Engineer: This site mixes exposed hydrophobic side chains with charged and polar ones, so a binder has to cover greasy surface without stranding groups that need water. The target is a sulfotransferase domain-containing protein from a viral metagenome.

Its sequence is: MEGKKPNVIIQTSGTKTGSTILVNMLYGFIIKNEPVRFLLSVDNIPRYLLNYNTNIFKFHNLDIDEFIQKHSDKYNLYFVCSERGDKVIDKKYHNYKNVLIFNYDELLETETYSVEDIVNNTYNKLRSFLPDDIELNKQDAVERIQKMNTLYEEIKDRHYSYADDFFQLHGSHRTTAYK

The starting design, a helical minibinder of 94 residues, is: MARRRARRYARENLRNLRREAREILANADPDDAEELLRDLIAAFYLELRSIQREFGRREVRRIVRRYFRRGRDLMEEEAGDEFLDDFDEMEERL

Computed backbone of the complex, before any changes:
């Protein structure tokens, strides 16, 4: 990097809190035409940093303070999280300048709250949260989520192993007698 | 040379799979553990697919399938047999 630390945006949440749509919006806003990088371990990050000034990774249940302690000298760190009901992150993180938290209701499409509404709300929060030199493309985010939703309708009834690498979408991971 | 790097990456991901599975089993809320383990298995599968994309599917197929089977054995050892069908179906796509 030419004298600058790379930006690393970490999407991390508990299960069933809207992380899939949230991470895909991050990619749609910032890194057009890139597959979601949902990583097994933080050890895998160096394989992927070569290509971008701003990088986006998804993890489940990352210890945010531990990650900051180990990596903040190498990366400009931003954490984007979601919460649902009692699946919440530690309350201390609500006061962190580099942690942004969404409630599941902000990520859920309803009859009166469209994909465009979700993307608009998320854009407004990200614009205030991220430095100005990270460009955010609202239309690219809308298009990505619409494509993701179309694919999800095609695969949602398939076995979990029918995974799409680009969006990190999976078929049902429930085992059924009638798969 | 490509096969040597692919084997190294596959071995590293297998080691990470064991470590992360043990952490979930030790620390996660019991209501969430199964889902977290299924997500972990999916991440392992997709890292091995990533190795295929980087080095050529046909070139590294035997390495990738070998380490995927080792991941299956590892998960059976750590968490029992409830994930074996998932591994069997995923293996057909490697």
């Amino acid at each position: 990097m030419e004298g600058k630390k790379p930006n690393v945006i970490i999407q991390t949440s508990g299960t069933k809190t809207g992380s899939t749509i949230l991470v895909n919006m991050l990619y749609g806003f910032i890194i057009k035409n890139e597959p979601v990088r949902f990583l097994l371990s933080v050890d895998n990050i160096p394989r992927y940093l070569l290509n971008y000034n701003t990088n986006i990774f998804k993890f489940h249940n990352l210890d945010i303070d531990e990650f900051i302690q180990k990596h903040s000298d190498k990366y400009n760190l931003y954490f984007v999280c979601s919460e649902r009901g009692d699946k919440v992150i530690d309350k201390k993180y609500h006061n962190y300048k580099n942690v942004l938290i969404f409630n599941y209701d902000e990520l859920l499409e309803t009859e009166t709250y469209s994909v465009e509404d979700i993307v608009n709300n998320t854009y407004n929060k990200l614009r205030s949260f991220l430095p100005d030199d990270i460009e955010l493309n609202k239309q690219d985010a809308v298009e990505r989520i619409q494509k993701m939703n179309t694919l999800y309708e095609e695969i949602k009834d398939r076995h979990y192993s029918y995974a799409d690498d680009f969006f990190q979408l999976h078929g049902s991971h429930r085992t059924t007698a009638y798969k | 040379m490509a096969r040597r790097r692919a084997r190294r990456y596959a071995r590293e991901n297998l080691r990470n799979l064991r470590r992360e599975a043990r952490e979930i089993l030790a620390n996660a809320d019991p209501d969430d553990a199964e889902e977290l383990l299924r997500d972990l298995i999916a991440a392992f599968y997709l890292e091995l697919r990533s190795i295929q994309r980087e080095f050529g599917r046909r070139e590294v197929r035997r390495i990738v399938r070998r380490y995927f089977r080792r991941g299956r054995d590892l998960m059976e050892e750590e968490a029992g047999d409830e994930f074996l069908d998932d591994f069997d179906e995923m293996e057909e796509r490697l």

Analyst: The structures and binding effects here are model predictions, so experiments might show something different.

Engineer: Choose one label for L36S with Y45E, both in binder helix 2: beneficial, detrimental, or neutral.

Analyst: Detrimental, as predicted, so the start remains the baseline. Binder Leu36 rests against target Thr15 and His60, while binder Tyr45 only grazes target Ser161. The mutant cannot be placed reliably. Serine may give up useful packing, but the mutations cannot be judged separately.

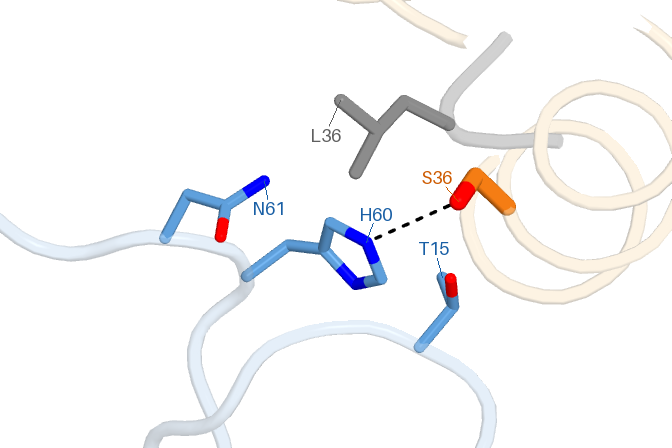
L36S near target Thr15, His60 and Asn61, with the old side chain gray, the new one orange and target residues blue. Each close-up shows one of several predicted models, with close polar atoms joined by dashes; the text counts only contacts that most of the models share.

Engineer: What does N13E with A43L do to affinity?

Analyst: Lowers predicted affinity sharply. In helix 1, binder Asn13 touches target Leu40 and hydrogen-bonds to target Asn44. In helix 2, binder Ala43 sits against target Phe38 and Leu40. No dependable pose emerges; crowding by leucine and the new charge are both possible causes.

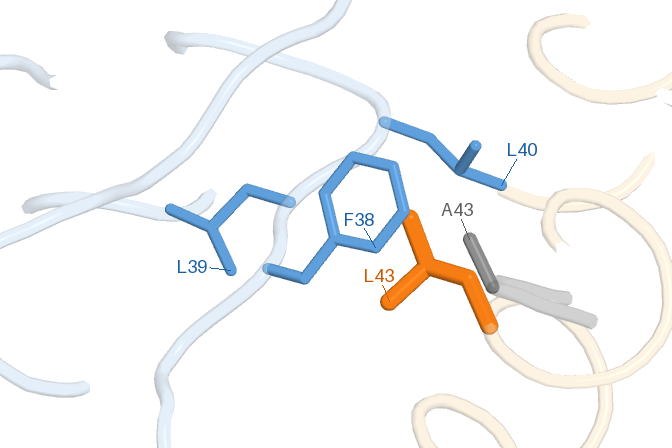
A43L beside target Phe38, Leu39 and Leu40.

Engineer: Is the R93M design going to bind worse?

Analyst: No, about equally in the model, and the baseline stays. Binder Arg93, in helix 4, lies against target Tyr162 and hydrogen-bonds to it. Methionine keeps only the packing, suggesting that the bond adds little.

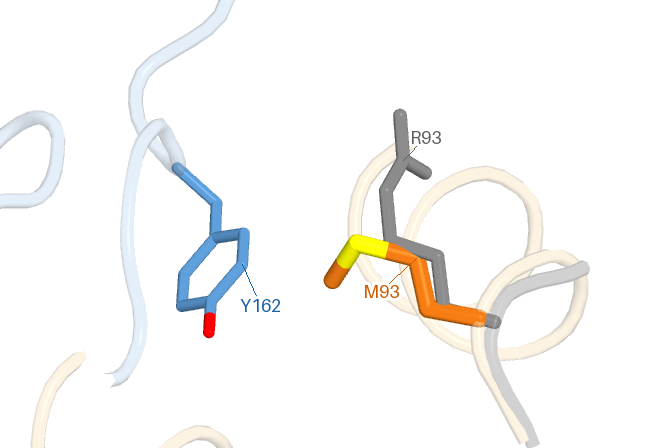
R93M beside target Tyr162, with the old binder laid onto the new pose.

Engineer: Is R19H beneficial, detrimental, or neutral?

Analyst: Predicted neutral, and not kept. Binder Arg19, in helix 1, hydrogen-bonds to target Ser41, whereas histidine finds no lasting partner. That bond may be dispensable, or contact changes elsewhere may compensate.

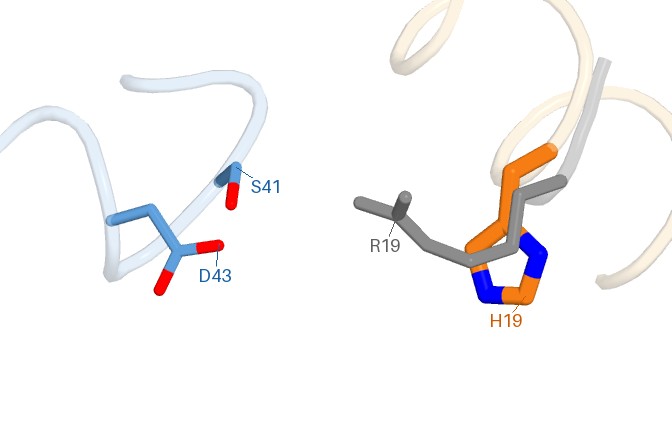
R19H near target Ser41 and Asp43.

Engineer: What does E47Q do to affinity?

Analyst: Raises predicted affinity greatly, making this the baseline. Binder Glu47, in helix 2, hydrogen-bonds to target Asn44 and Tyr48 and forms a salt bridge with target Arg47. With glutamine the pose shifts: it keeps the bond to target Tyr48, meets target Leu40 and bonds to the backbone of target Phe38. A neutral amide can donate hydrogen bonds and is easier to bury than a carboxylate, which probably suits this hydrophobic patch.

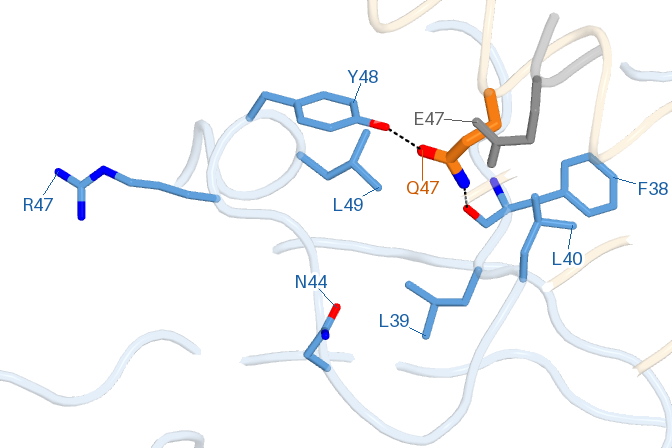
E47Q among target Phe38, Leu40, Asn44, Arg47 and Tyr48.

Engineer: Is the design with N16L and S50A going to bind worse?

Analyst: No, it is expected to bind better, and both join E47Q in the baseline. Binder position 16 touches target Leu40 and Ser41 before and after, and binder position 50 stays against target Tyr48. Nonpolar side chains plausibly match the leucine and the aromatic ring better, though neither mutation can take the credit alone.

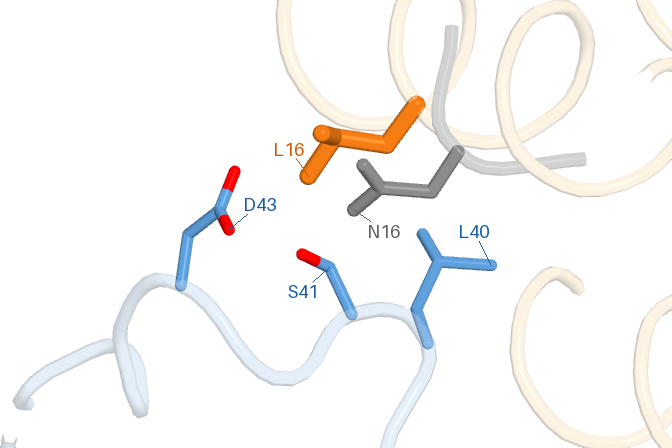
N16L beside target Leu40, Ser41 and Asp43.

Engineer: Choose a label for F44H: beneficial, detrimental, or neutral.

Analyst: Detrimental in the prediction. Binder Phe44, in helix 2, leans on target Leu40, which histidine hardly reaches. The smaller, more polar ring probably covers that leucine less well.

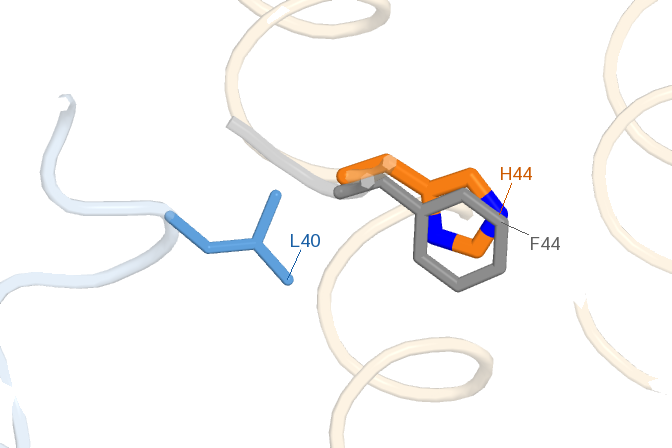
F44H beside target Leu40.

Engineer: What does E35F together with F44H do to affinity?

Analyst: Lowers computed affinity a great deal. Binder Glu35 touches target Thr15 and pairs with the charge of target Lys16. Phenylalanine contacts both, plus target Ser172, but forfeits the salt bridge, while binder His44 again only brushes target Leu40. The drop exceeds that of F44H alone, suggesting that the new packing does not repay the lost charge pair.

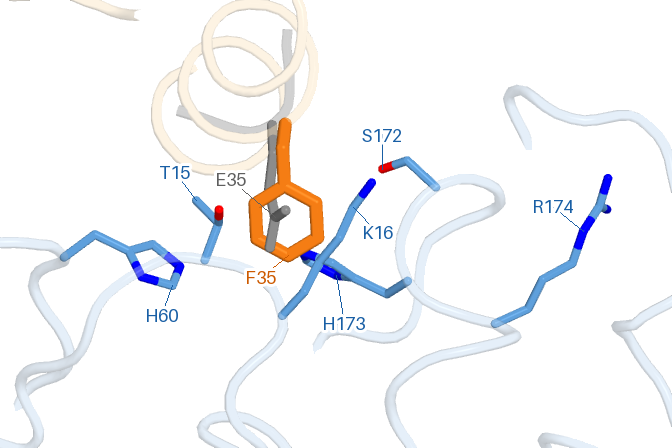
E35F near target Thr15, Lys16 and Ser172.

Engineer: Will the R38Y design bind worse?

Analyst: No, about equally by prediction, so it is not carried forward. Binder Arg38, in helix 2, touches target His170. Tyrosine lies against target Leu169, His170 and Arg174 and hydrogen-bonds to the backbone at the leucine and histidine. These richer contacts do not explain the unchanged result.

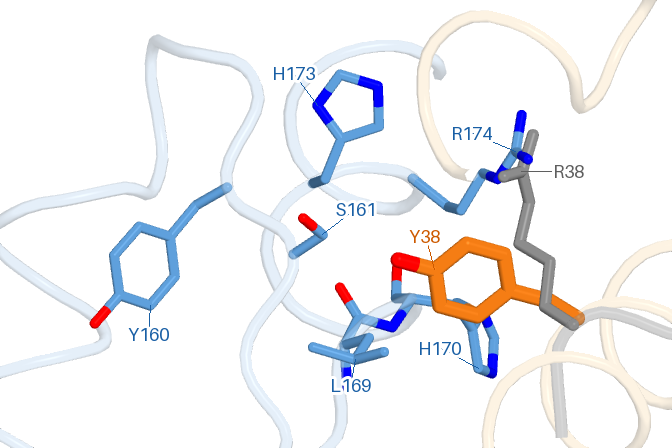
R38Y near target Leu169, His170 and Arg174.

Engineer: Is Q47R beneficial, detrimental, or neutral?

Analyst: Predicted detrimental. In the current baseline, binder Gln47 nestles against target Leu40 and Leu49. Arginine retains those contacts, reaches target Pro46 and bonds to the backbone of target Phe38, but binder Asp39 loses its contact with that phenylalanine. With glutamate also faring worse than glutamine, this spot seems to disfavor either charge.

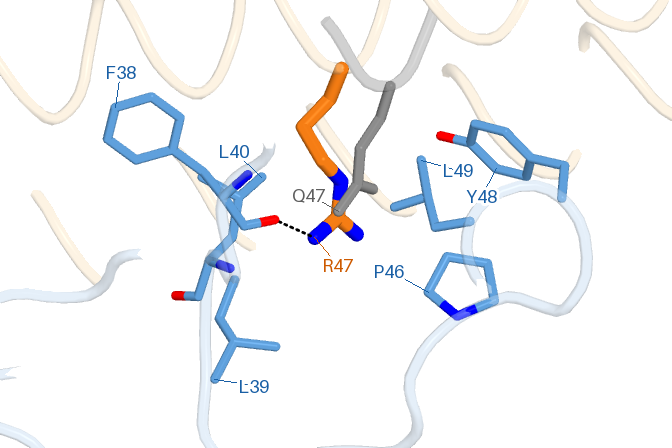
Q47R among target Phe38, Leu40, Pro46, Tyr48 and Leu49.

Engineer: What does E20Q do to affinity?

Analyst: Lowers it, according to the model. Binder Glu20, in helix 1, skims target Leu40 and Ser41. Glutamine gains a hydrogen bond to the backbone of target Leu40, but the binder's own Leu40 loses contact with that residue, and binder Arg38 leaves target His170. The lost packing may outweigh the new bond.

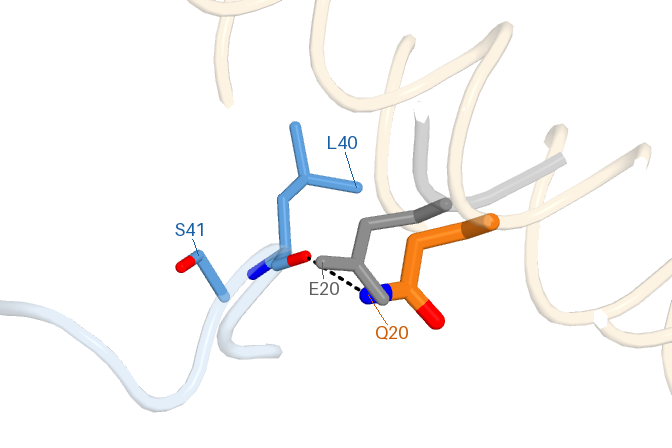
E20Q near target Leu40 and Ser41.

Engineer: Is the A43I design going to bind worse?

Analyst: Yes, far worse in the prediction. Like binder Ala43, isoleucine touches target Phe38 and Leu40, but the pose moves, breaking links from binder Asn13, Arg19 and Asp32 to target Tyr48, Asp43 and Thr15, respectively. There is probably room only for a small side chain, which also fits the design containing A43L.

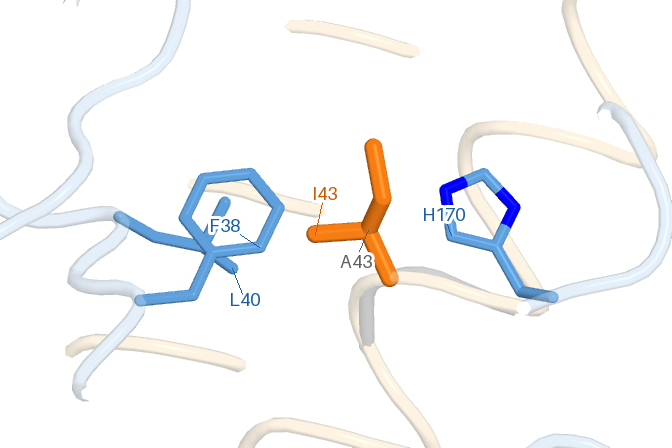
A43I near target Phe38, Leu40 and His170, with the old binder laid onto the new pose.

Engineer: Choose one label for L40W: beneficial, detrimental, or neutral.

Analyst: Strongly detrimental, as modelled. Binder Leu40, in helix 2, meets the target's Leu40. Tryptophan loses that contact and only glances off target His60. The binder shifts, and its Asn13 and Arg19 lose hydrogen bonds to target Tyr48 and Ser41. The large ring seems not to fit.

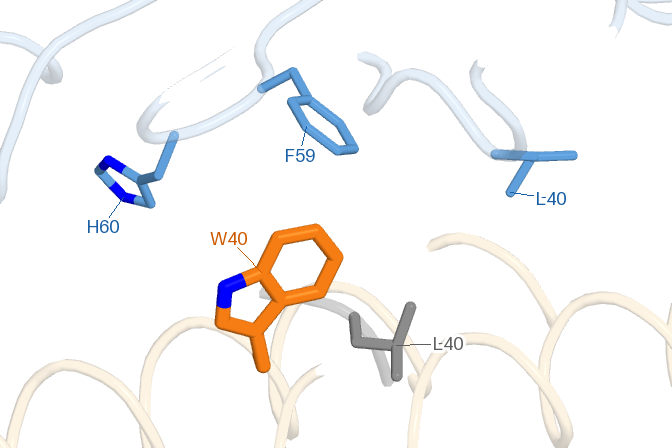
L40W near target Leu40, Phe59 and His60.

Engineer: What does L17K do to affinity?

Analyst: Lowers predicted affinity steeply. Binder Leu17, in helix 1, has only marginal contact with target Leu40, and lysine has no stable target partner. Yet the pose changes, and neighboring binder Asn13, Leu16 and Arg19 all lose contacts. The leucine may help hold that helix in position, an indirect role that a charged residue would fill poorly.

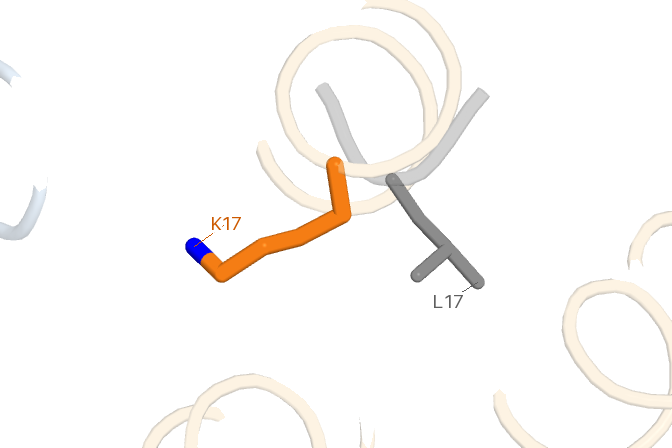
L17K, with the old binder laid onto the new pose.

Engineer: Will the design with E35F and A42D bind worse?

Analyst: Yes, it is predicted to. Binder Phe35 lies against target Thr15 and Lys16, again without glutamate's salt bridge. Binder Ala42 touches target Phe38, whereas aspartate instead hydrogen-bonds to target His170 and pairs with target Arg174. These gains apparently fail to cover the losses, though neither mutation is isolated here.

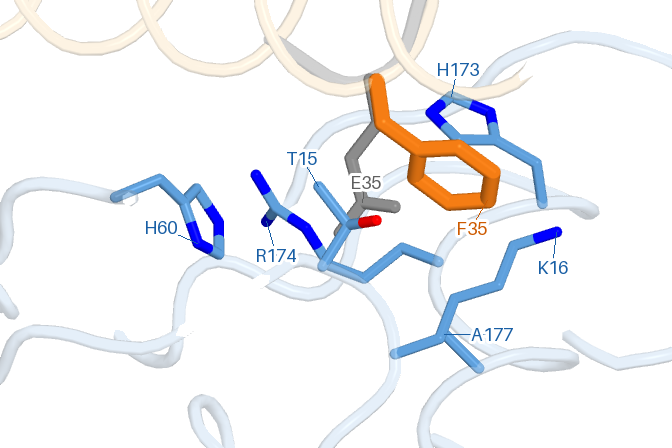
E35F near target Thr15, Lys16 and Arg174.

Engineer: Which design is best overall?

Analyst: The one carrying N16L, E47Q and S50A. It is predicted to bind far better than the start, and its interface is modelled with confidence.

Its sequence is: MARRRARRYARENLRLLRREAREILANADPDDAEELLRDLIAAFYLQLRAIQREFGRREVRRIVRRYFRRGRDLMEEEAGDEFLDDFDEMEERL

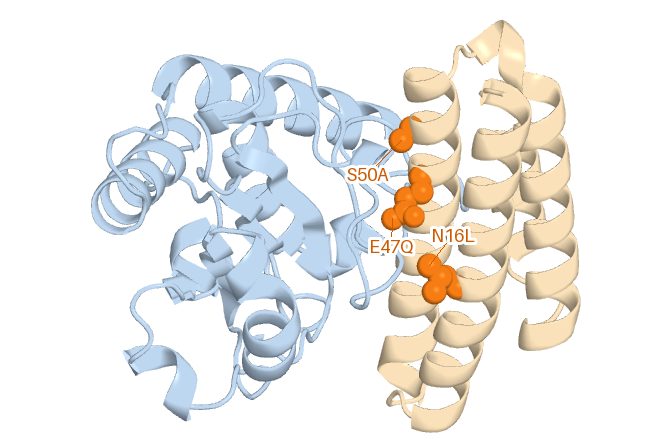
The final complex, with the target pale blue, the binder pale orange and side chains that differ from the start as orange spheres.

Engineer: What does this target want from a binder?

Analyst: The predictions favor close, mostly nonpolar cover for target Phe38, Leu40 and Tyr48. On the binder, that means a small alanine at 43, leucine at 40, phenylalanine at 44 and a neutral glutamine at 47. Binder Leu16 and Ala50 are favored as a pair, with Leu17 as likely support. Around that core, the predictions favor keeping binder Glu20, and probably binder Glu35 opposite target Lys16. Binder positions 19, 38 and 93 each tolerate the replacement tried.

They disfavor extra bulk at binder positions 40 and 43, charge at 17 and 47, and a more polar ring at 44. Added hydrogen bonds or salt bridges do not reliably improve predicted binding, particularly when existing packing is lost in exchange.